# Refining a minibinder against a bacterial DNA-binding protein

The target, a DNA-binding protein from Gammaproteobacteria (possibly one domain of it): MPNYHCIIQDRLVPPAIRAQLANSITDIHCSLTGAPRHFVHVLFWPLLPENAFSGGQPAEFAIVKAQIRRGRSKEVKEKMLSEITTLWTSLTGMSKNNLLVSFSEIPGENAMEFGLVLPDPEFDHIWLKENGFIDEVPASGKGTATA

The starting design, a 94-residue minibinder: SLSYSDEELEEKAAEIEARHAEAQDDPDSKLDLYVFEYEGKYYFIKVADIVGQVLVVIATPDGYPVDAFGVPLDEKEEMLENLDDIAETILENR

Folding the sequences together gives this model.
Amino acid sequence: MPNYHCIIQDRLVPPAIRAQLANSITDIHCSLTGAPRHFVHVLFWPLLPENAFSGGQPAEFAIVKAQIRRGRSKEVKEKMLSEITTLWTSLTGMSKNNLLVSFSEIPGENAMEFGLVLPDPEFDHIWLKENGFIDEVPASGKGTATA
Amino acid sequence: SLSYSDEELEEKAAEIEARHAEAQDDPDSKLDLYVFEYEGKYYFIKVADIVGQVLVVIATPDGYPVDAFGVPLDEKEEMLENLDDIAETILENR
Repeated sequence: MPNYHCIIQDRLVPPAIRAQLANSITDIHCSLTGAPRHFVHVLFWPLLPENAFSGGQPAEFAIVKAQIRRGRSKEVKEKMLSEITTLWTSLTGMSKNNLLVSFSEIPGENAMEFGLVLPDPEFDHIWLKENGFIDEVPASGKGTATA
Repeated sequence: SLSYSDEELEEKAAEIEARHAEAQDDPDSKLDLYVFEYEGKYYFIKVADIVGQVLVVIATPDGYPVDAFGVPLDEKEEMLENLDDIAETILENR
């Protein structure tokens, strides 16, 4: 975890750009949280054109729903929302007015990944080290692992 | 025909730049735009420094993305020096 569910339309988010969207979303998440890349999951859910409405009308719209663990600061979450929005609109050419980016938060203990119950983010570094996902903290103490 | 005059390409470039500016809603956001021809078809290559990386989108003249990639900021100049070869390789392997 995290997991990013990108609800899209093929004509607005062609398959050809999805790999770069996923890689850049992963970079943003890992840069802001210190999480290892292989804990970040990005999934694309294409809608048929007749299945998307906004205000009761057919719409060119996309939704990025991210499930993350509880415990990220308001400042980190705001920066993640802003950077993902800027990235998405740059790569797709979609207007910010046609994009929703949102978080849903769950306690770490409500998630199991790689067969292991997840910790709260403040314990990530110890948990990742003890379970063999990382070797050591960067020398400056920056980039604490926090999936 | 997919042939475009220089004036038509300039008009398409202006439309792509306008959509980028609107999408970013940031007057400091910069878009570098290059025209590339491959097998008798025109493409626009959009290059922007976004969220700490260089994002590249290959698009049709109507602005629809065909492919995209990114490079670190410190690799931007090397990427631009090789942009024609990179774009040709991408379009050839579609």

The site combined two helical stretches of the target with their neighboring loops. One stretch supplied A16, I17, Q20, S24 and I28, and the other supplied E83, T86, L87 and T89 through T92. Loop residues R11, L12, P14, E60 and G93 through K96 completed the surface.

In the starting design, binder strand residues L55 and V57 rested against target L91, while binder A68 and P65 met target I17. The binder loop carrying I50 and V51 lay against target T86, and binder A23, Q24 and D25 reached target T89 and K96.

All structures and binding effects described here were computed, and none was measured in an experiment. In each round, one substitution was made in the running best and judged against it.

## Round 1: R19→N

Replacing R19 with asparagine, in the binder's first helix, was predicted to leave binding about the same. Neither the long, positive arginine nor the shorter, neutral asparagine held a lasting contact with the target. Binder V51 picked up target L87 and binder P65 picked up target T92, but these shifts brought no clear advantage. The starting design remained the running best.

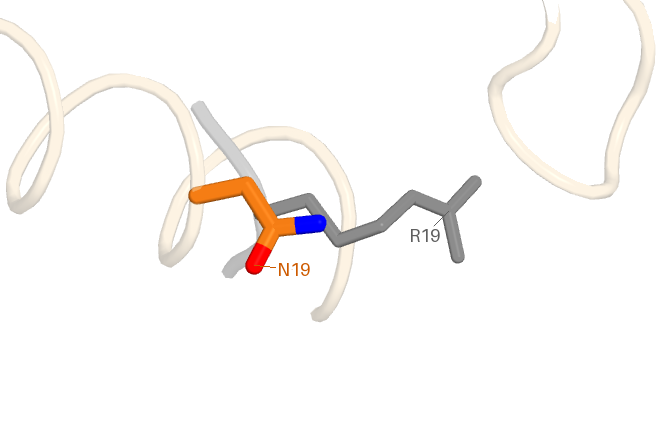
R19→N, with no target residue near enough to draw; close-ups show the old side chain in gray, the new one in orange and target residues in blue. Each close-up shows one of several predicted models, with close polar atoms joined by dashes; the text follows the consensus of the predictions, so the two can differ.

## Round 2: V51→L

The loop substitution V51→L was predicted to strengthen binding. Valine had touched target I28, E83 and T86, whereas leucine touched E83, T86 and L87. Leucine is a carbon longer and branches farther from the backbone, which may have helped it reach the hydrophobic L87.

The wider interface also shifted. Binder Q24 gained a hydrogen bond to target S90, and binder Y64 and P65 met target L12 and T92, respectively. In exchange, binder I50 lost target T86, binder A68 lost its packing against Q20, and binder Q53 lost its hydrogen bond to S24. The benefit may therefore have come partly from a reseating of the binder. L51 was carried forward.

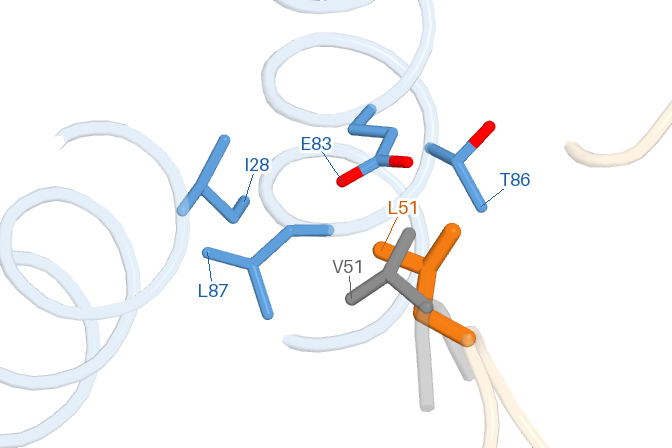
V51→L beside target I28, E83, T86 and L87.

## Round 3: G63→S

G63→S, in a binder loop, was computed to be unfavorable. Glycine and serine both only grazed target T92, and the variant added a backbone hydrogen bond between binder E22 and target K96, so the contacts did not explain the loss. Glycine can adopt backbone angles that strain other residues, and this loop may have needed that freedom. G63 stayed.

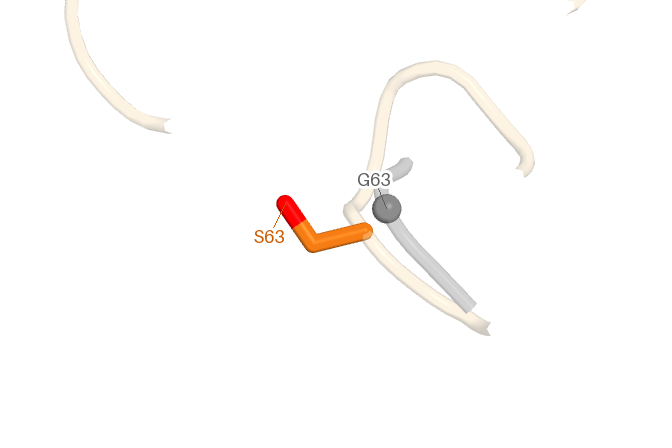
G63→S, with no target residue within drawing range.

## Round 4: A68→M

Exchanging A68 for methionine, on the binder's fourth strand, was predicted to diminish binding sharply. The alanine had been close enough to target Q20 to form a backbone hydrogen bond. With methionine, the binder could not be placed reliably on the target, leaving no new contacts to interpret. A plausible reading is that the long side chain had no room where the two proteins approached so closely. The substitution was discarded.

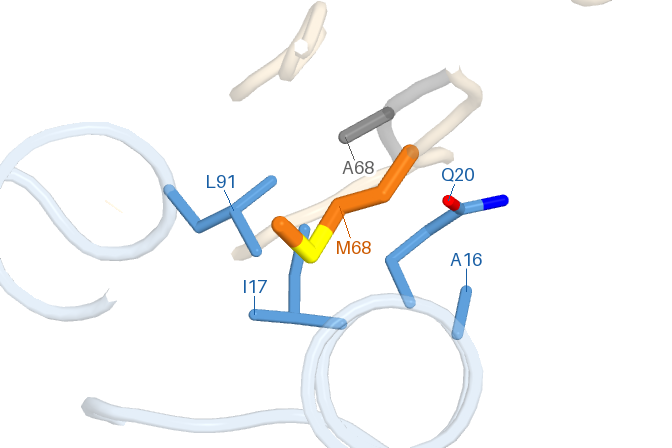
A68→M laid onto the earlier design's pose, with target A16, I17, Q20 and L91.

## Round 5: V57→T

With V57→T on its third strand, the design was expected to be a weaker binder. Valine had nestled against target L91, but threonine only brushed S90 and L91. The two side chains have nearly the same shape, with a hydroxyl in threonine replacing a methyl. The result therefore suggested that this spot needed a nonpolar surface, since a hydroxyl facing leucine gives up water without gaining a partner. V57 was retained.

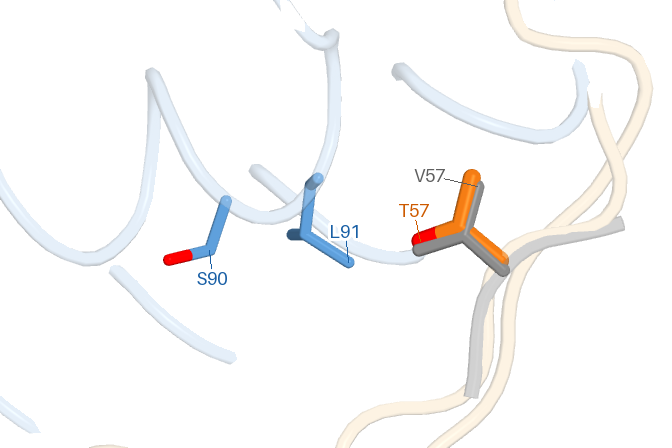
V57→T next to target S90 and L91.

## Round 6: V57→G

At the same position, V57→G gave a large predicted loss. Glycine removed the side chain that had met target L91, and no dependable bound arrangement emerged. Glycine also tends to destabilize strands, so the binder's own sheet may have suffered. Together with the threonine result, this suggested that position 57 needed both bulk and hydrophobic character. The running best kept its valine.

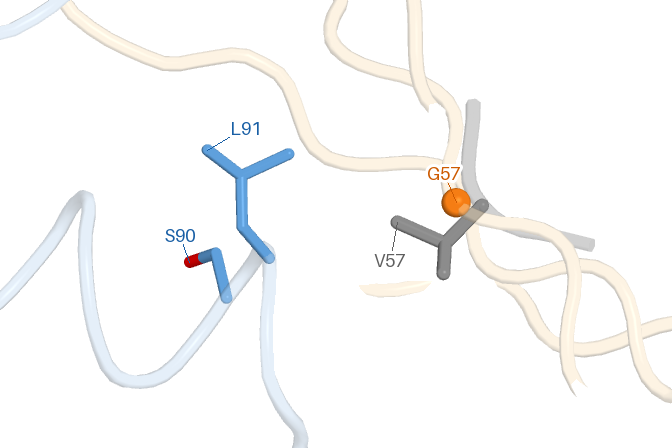
V57→G laid onto the earlier design's pose, near target S90 and L91.

## Round 7: A68→V

The A68→V variant was expected to be a much weaker binder. Where alanine had allowed a backbone hydrogen bond to target Q20, valine left the binder's placement uncertain. Valine normally suits strands and is only modestly larger than alanine. Since both it and the flexible methionine fared so poorly, lack of space was the simplest inference. A68 remained.

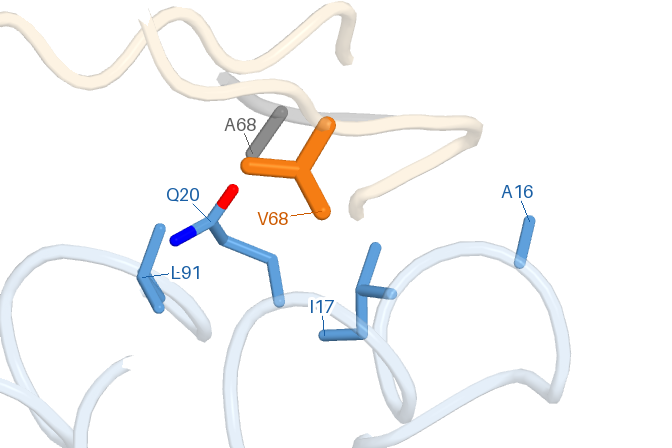
A68→V among target A16, I17, Q20 and L91.

## Round 8: R94→Q

Changing the binder's last residue, R94→Q, made little predicted difference. Neither side chain engaged the target consistently, so the positive charge appeared dispensable. Elsewhere, binder R19 gained a hydrogen bond to the backbone of target G93, and binder E22 gained one to target N97. Extra hydrogen bonds in a model thus did not guarantee an improvement, and the running best was unchanged.

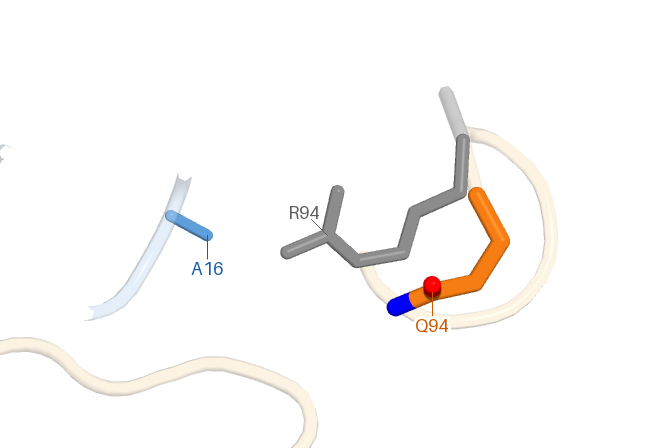
R94→Q with target A16.

## Round 9: D67→L

D67→L, on the fourth strand, was predicted to weaken binding. Aspartate and leucine both lay against target A16. The variant also gained a contact between binder L51 and target I28, and a backbone hydrogen bond between binder G70 and target Q20, so the contacts offered no clear cause. Perhaps the small A16 could not bury enough of a bulky hydrophobic side chain. D67 was kept.

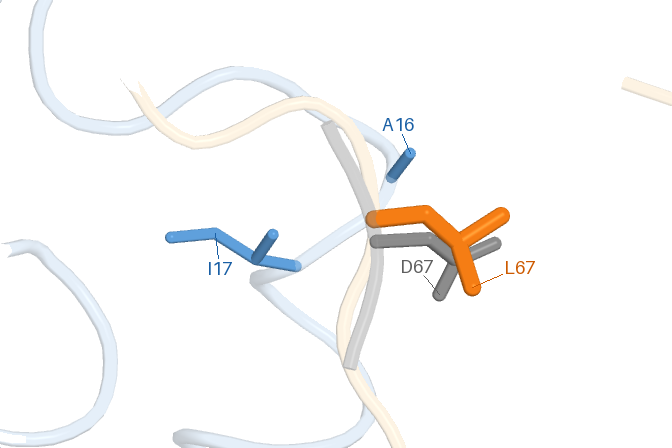
D67→L alongside target A16 and I17.

## Round 10: T89→D

Substituting aspartate for the binder's own T89, in its second helix, was computed to be roughly neutral. The position had no persistent contact with the target before or after, which probably explained why an added negative charge mattered so little. The substitution was not adopted.

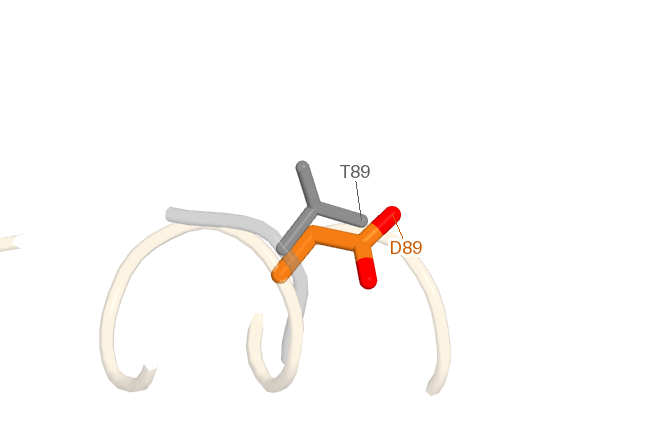
Binder T89→D, with no target residue close enough to show.

## Round 11: L55→F

On the third strand, L55→F was predicted to boost binding. Like leucine, phenylalanine sat against target L91, and its broad aromatic ring may have covered that hydrophobic patch more fully. Farther away, binder R19 gained a hydrogen bond to the backbone of target G93 and a contact with S95, while binder E22 gained a backbone hydrogen bond to target K96. Similar hydrogen bonds had appeared without benefit in rounds 3 and 8, making the ring's fit the likelier explanation. F55 joined L51 in the running best.

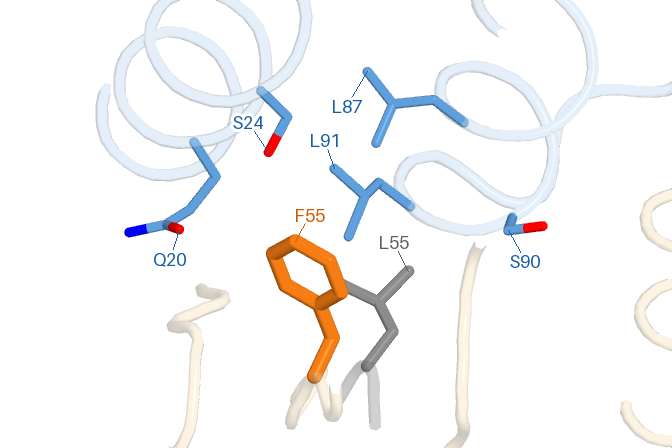
L55→F surrounded by target Q20, S24, L87, S90 and L91.

## Round 12: A23→N

A23→N, in the first helix, produced a predicted gain. Alanine had leaned on target T89 and S90. Asparagine kept T89, touched S95 in place of S90, and formed hydrogen bonds to the backbone of target M94 and K96. Its amide can both donate and accept hydrogen bonds, which plausibly suited the exposed peptide groups of this loop.

Binder F55 also gained a contact with target Q20. These additions apparently outweighed the loss of hydrogen bonds from binder Q24 and K46 to target S90, and of binder R19's packing against target G93. N23 was carried forward with L51 and F55.

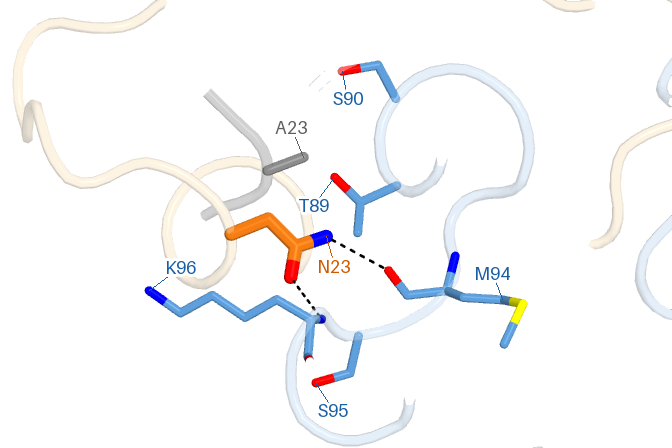
A23→N facing target T89, S90, M94, S95 and K96.

## Round 13: P65→R

The loop substitution P65→R was computed to be strongly unfavorable. Proline had fitted against target I17 and T92, whereas the arginine variant yielded no trustworthy complex. A long, charged side chain was probably a poor match for this largely nonpolar niche, and losing proline's rigid ring may also have loosened the loop. P65 stayed in place.

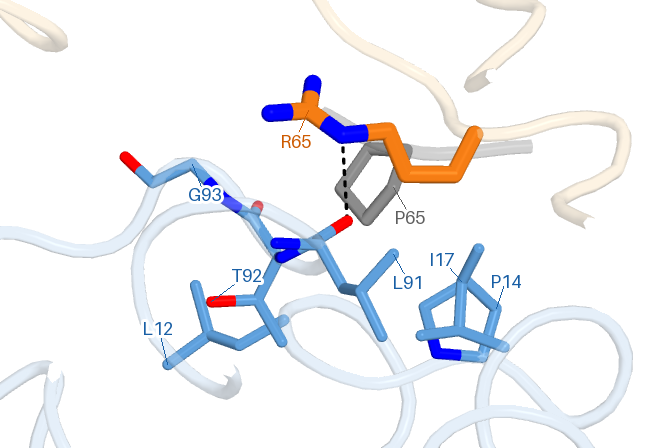
P65→R amid target L12, P14, I17, L91, T92 and G93.

## Round 14: D67→S

With D67→S, predicted binding was essentially unchanged. Aspartate had rested on target A16, while the smaller serine only skimmed A16 and I17, and neighboring binder A68 regained its packing against target Q20. Read alongside round 9, this suggested that the negative charge was not essential and that a small polar residue suited the position better than leucine. The running best kept D67.

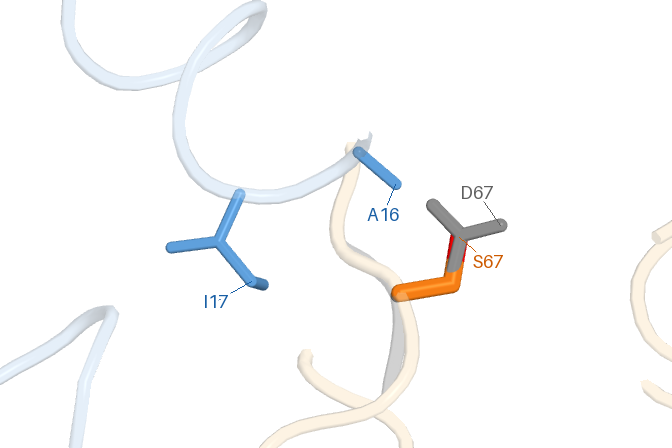
D67→S near target A16 and I17.

## Round 15: A18→E

In the first helix, A18→E brought neither a predicted gain nor a loss. Both residues are comfortable in helices, and neither formed a stable contact with the target. The substitution was left out.

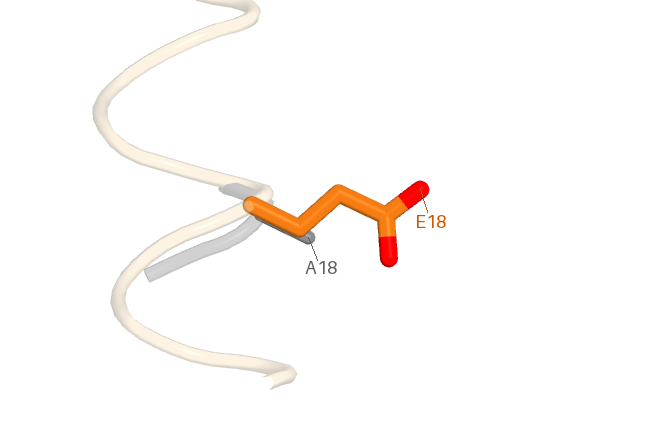
A18→E, with no target residue near enough to appear.

## The final design and the target's preferences

The best design overall came from round 12 and combined V51→L, L55→F and A23→N. It was expected to be a much stronger binder than the starting design, and its interface was modelled with confidence.

Its sequence: SLSYSDEELEEKAAEIEARHAENQDDPDSKLDLYVFEYEGKYYFIKVADILGQVFVVIATPDGYPVDAFGVPLDEKEEMLENLDDIAETILENR

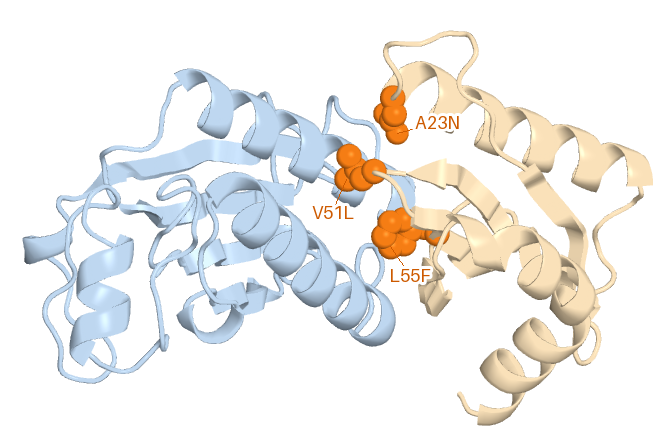
The final complex, with the target in pale blue, the binder in pale orange and side chains that differ from the start as orange spheres.

The predictions favored a hydrophobic center around target L91. That meant an aromatic ring at binder position 55, which also reached target Q20 and L87, and nonpolar valine at 57. On the flanks, they favored leucine at 51, finally against target I28 and E83, and proline at 65, against target I17 and T92.

At the target's G93 to K96 loop, they favored a side chain able to hydrogen-bond to backbone, as binder N23 did. Binder R19 also bonded to this loop, and binder D25 formed a salt bridge with K96. Binder I50 met target S90, and binder Y64 hydrogen-bonded to target R11 and E60 while touching L12. Positions 25, 50 and 64 were never varied, and 19 was varied only before it engaged, so their preferences remained open.

The predictions argued against enlarging binder A68, making V57 polar or removing its side chain, and placing arginine at 65, serine at 63 or leucine at 67. They were indifferent to the substitutions tried at binder positions 18, 89 and 94, which had no lasting hold on the target.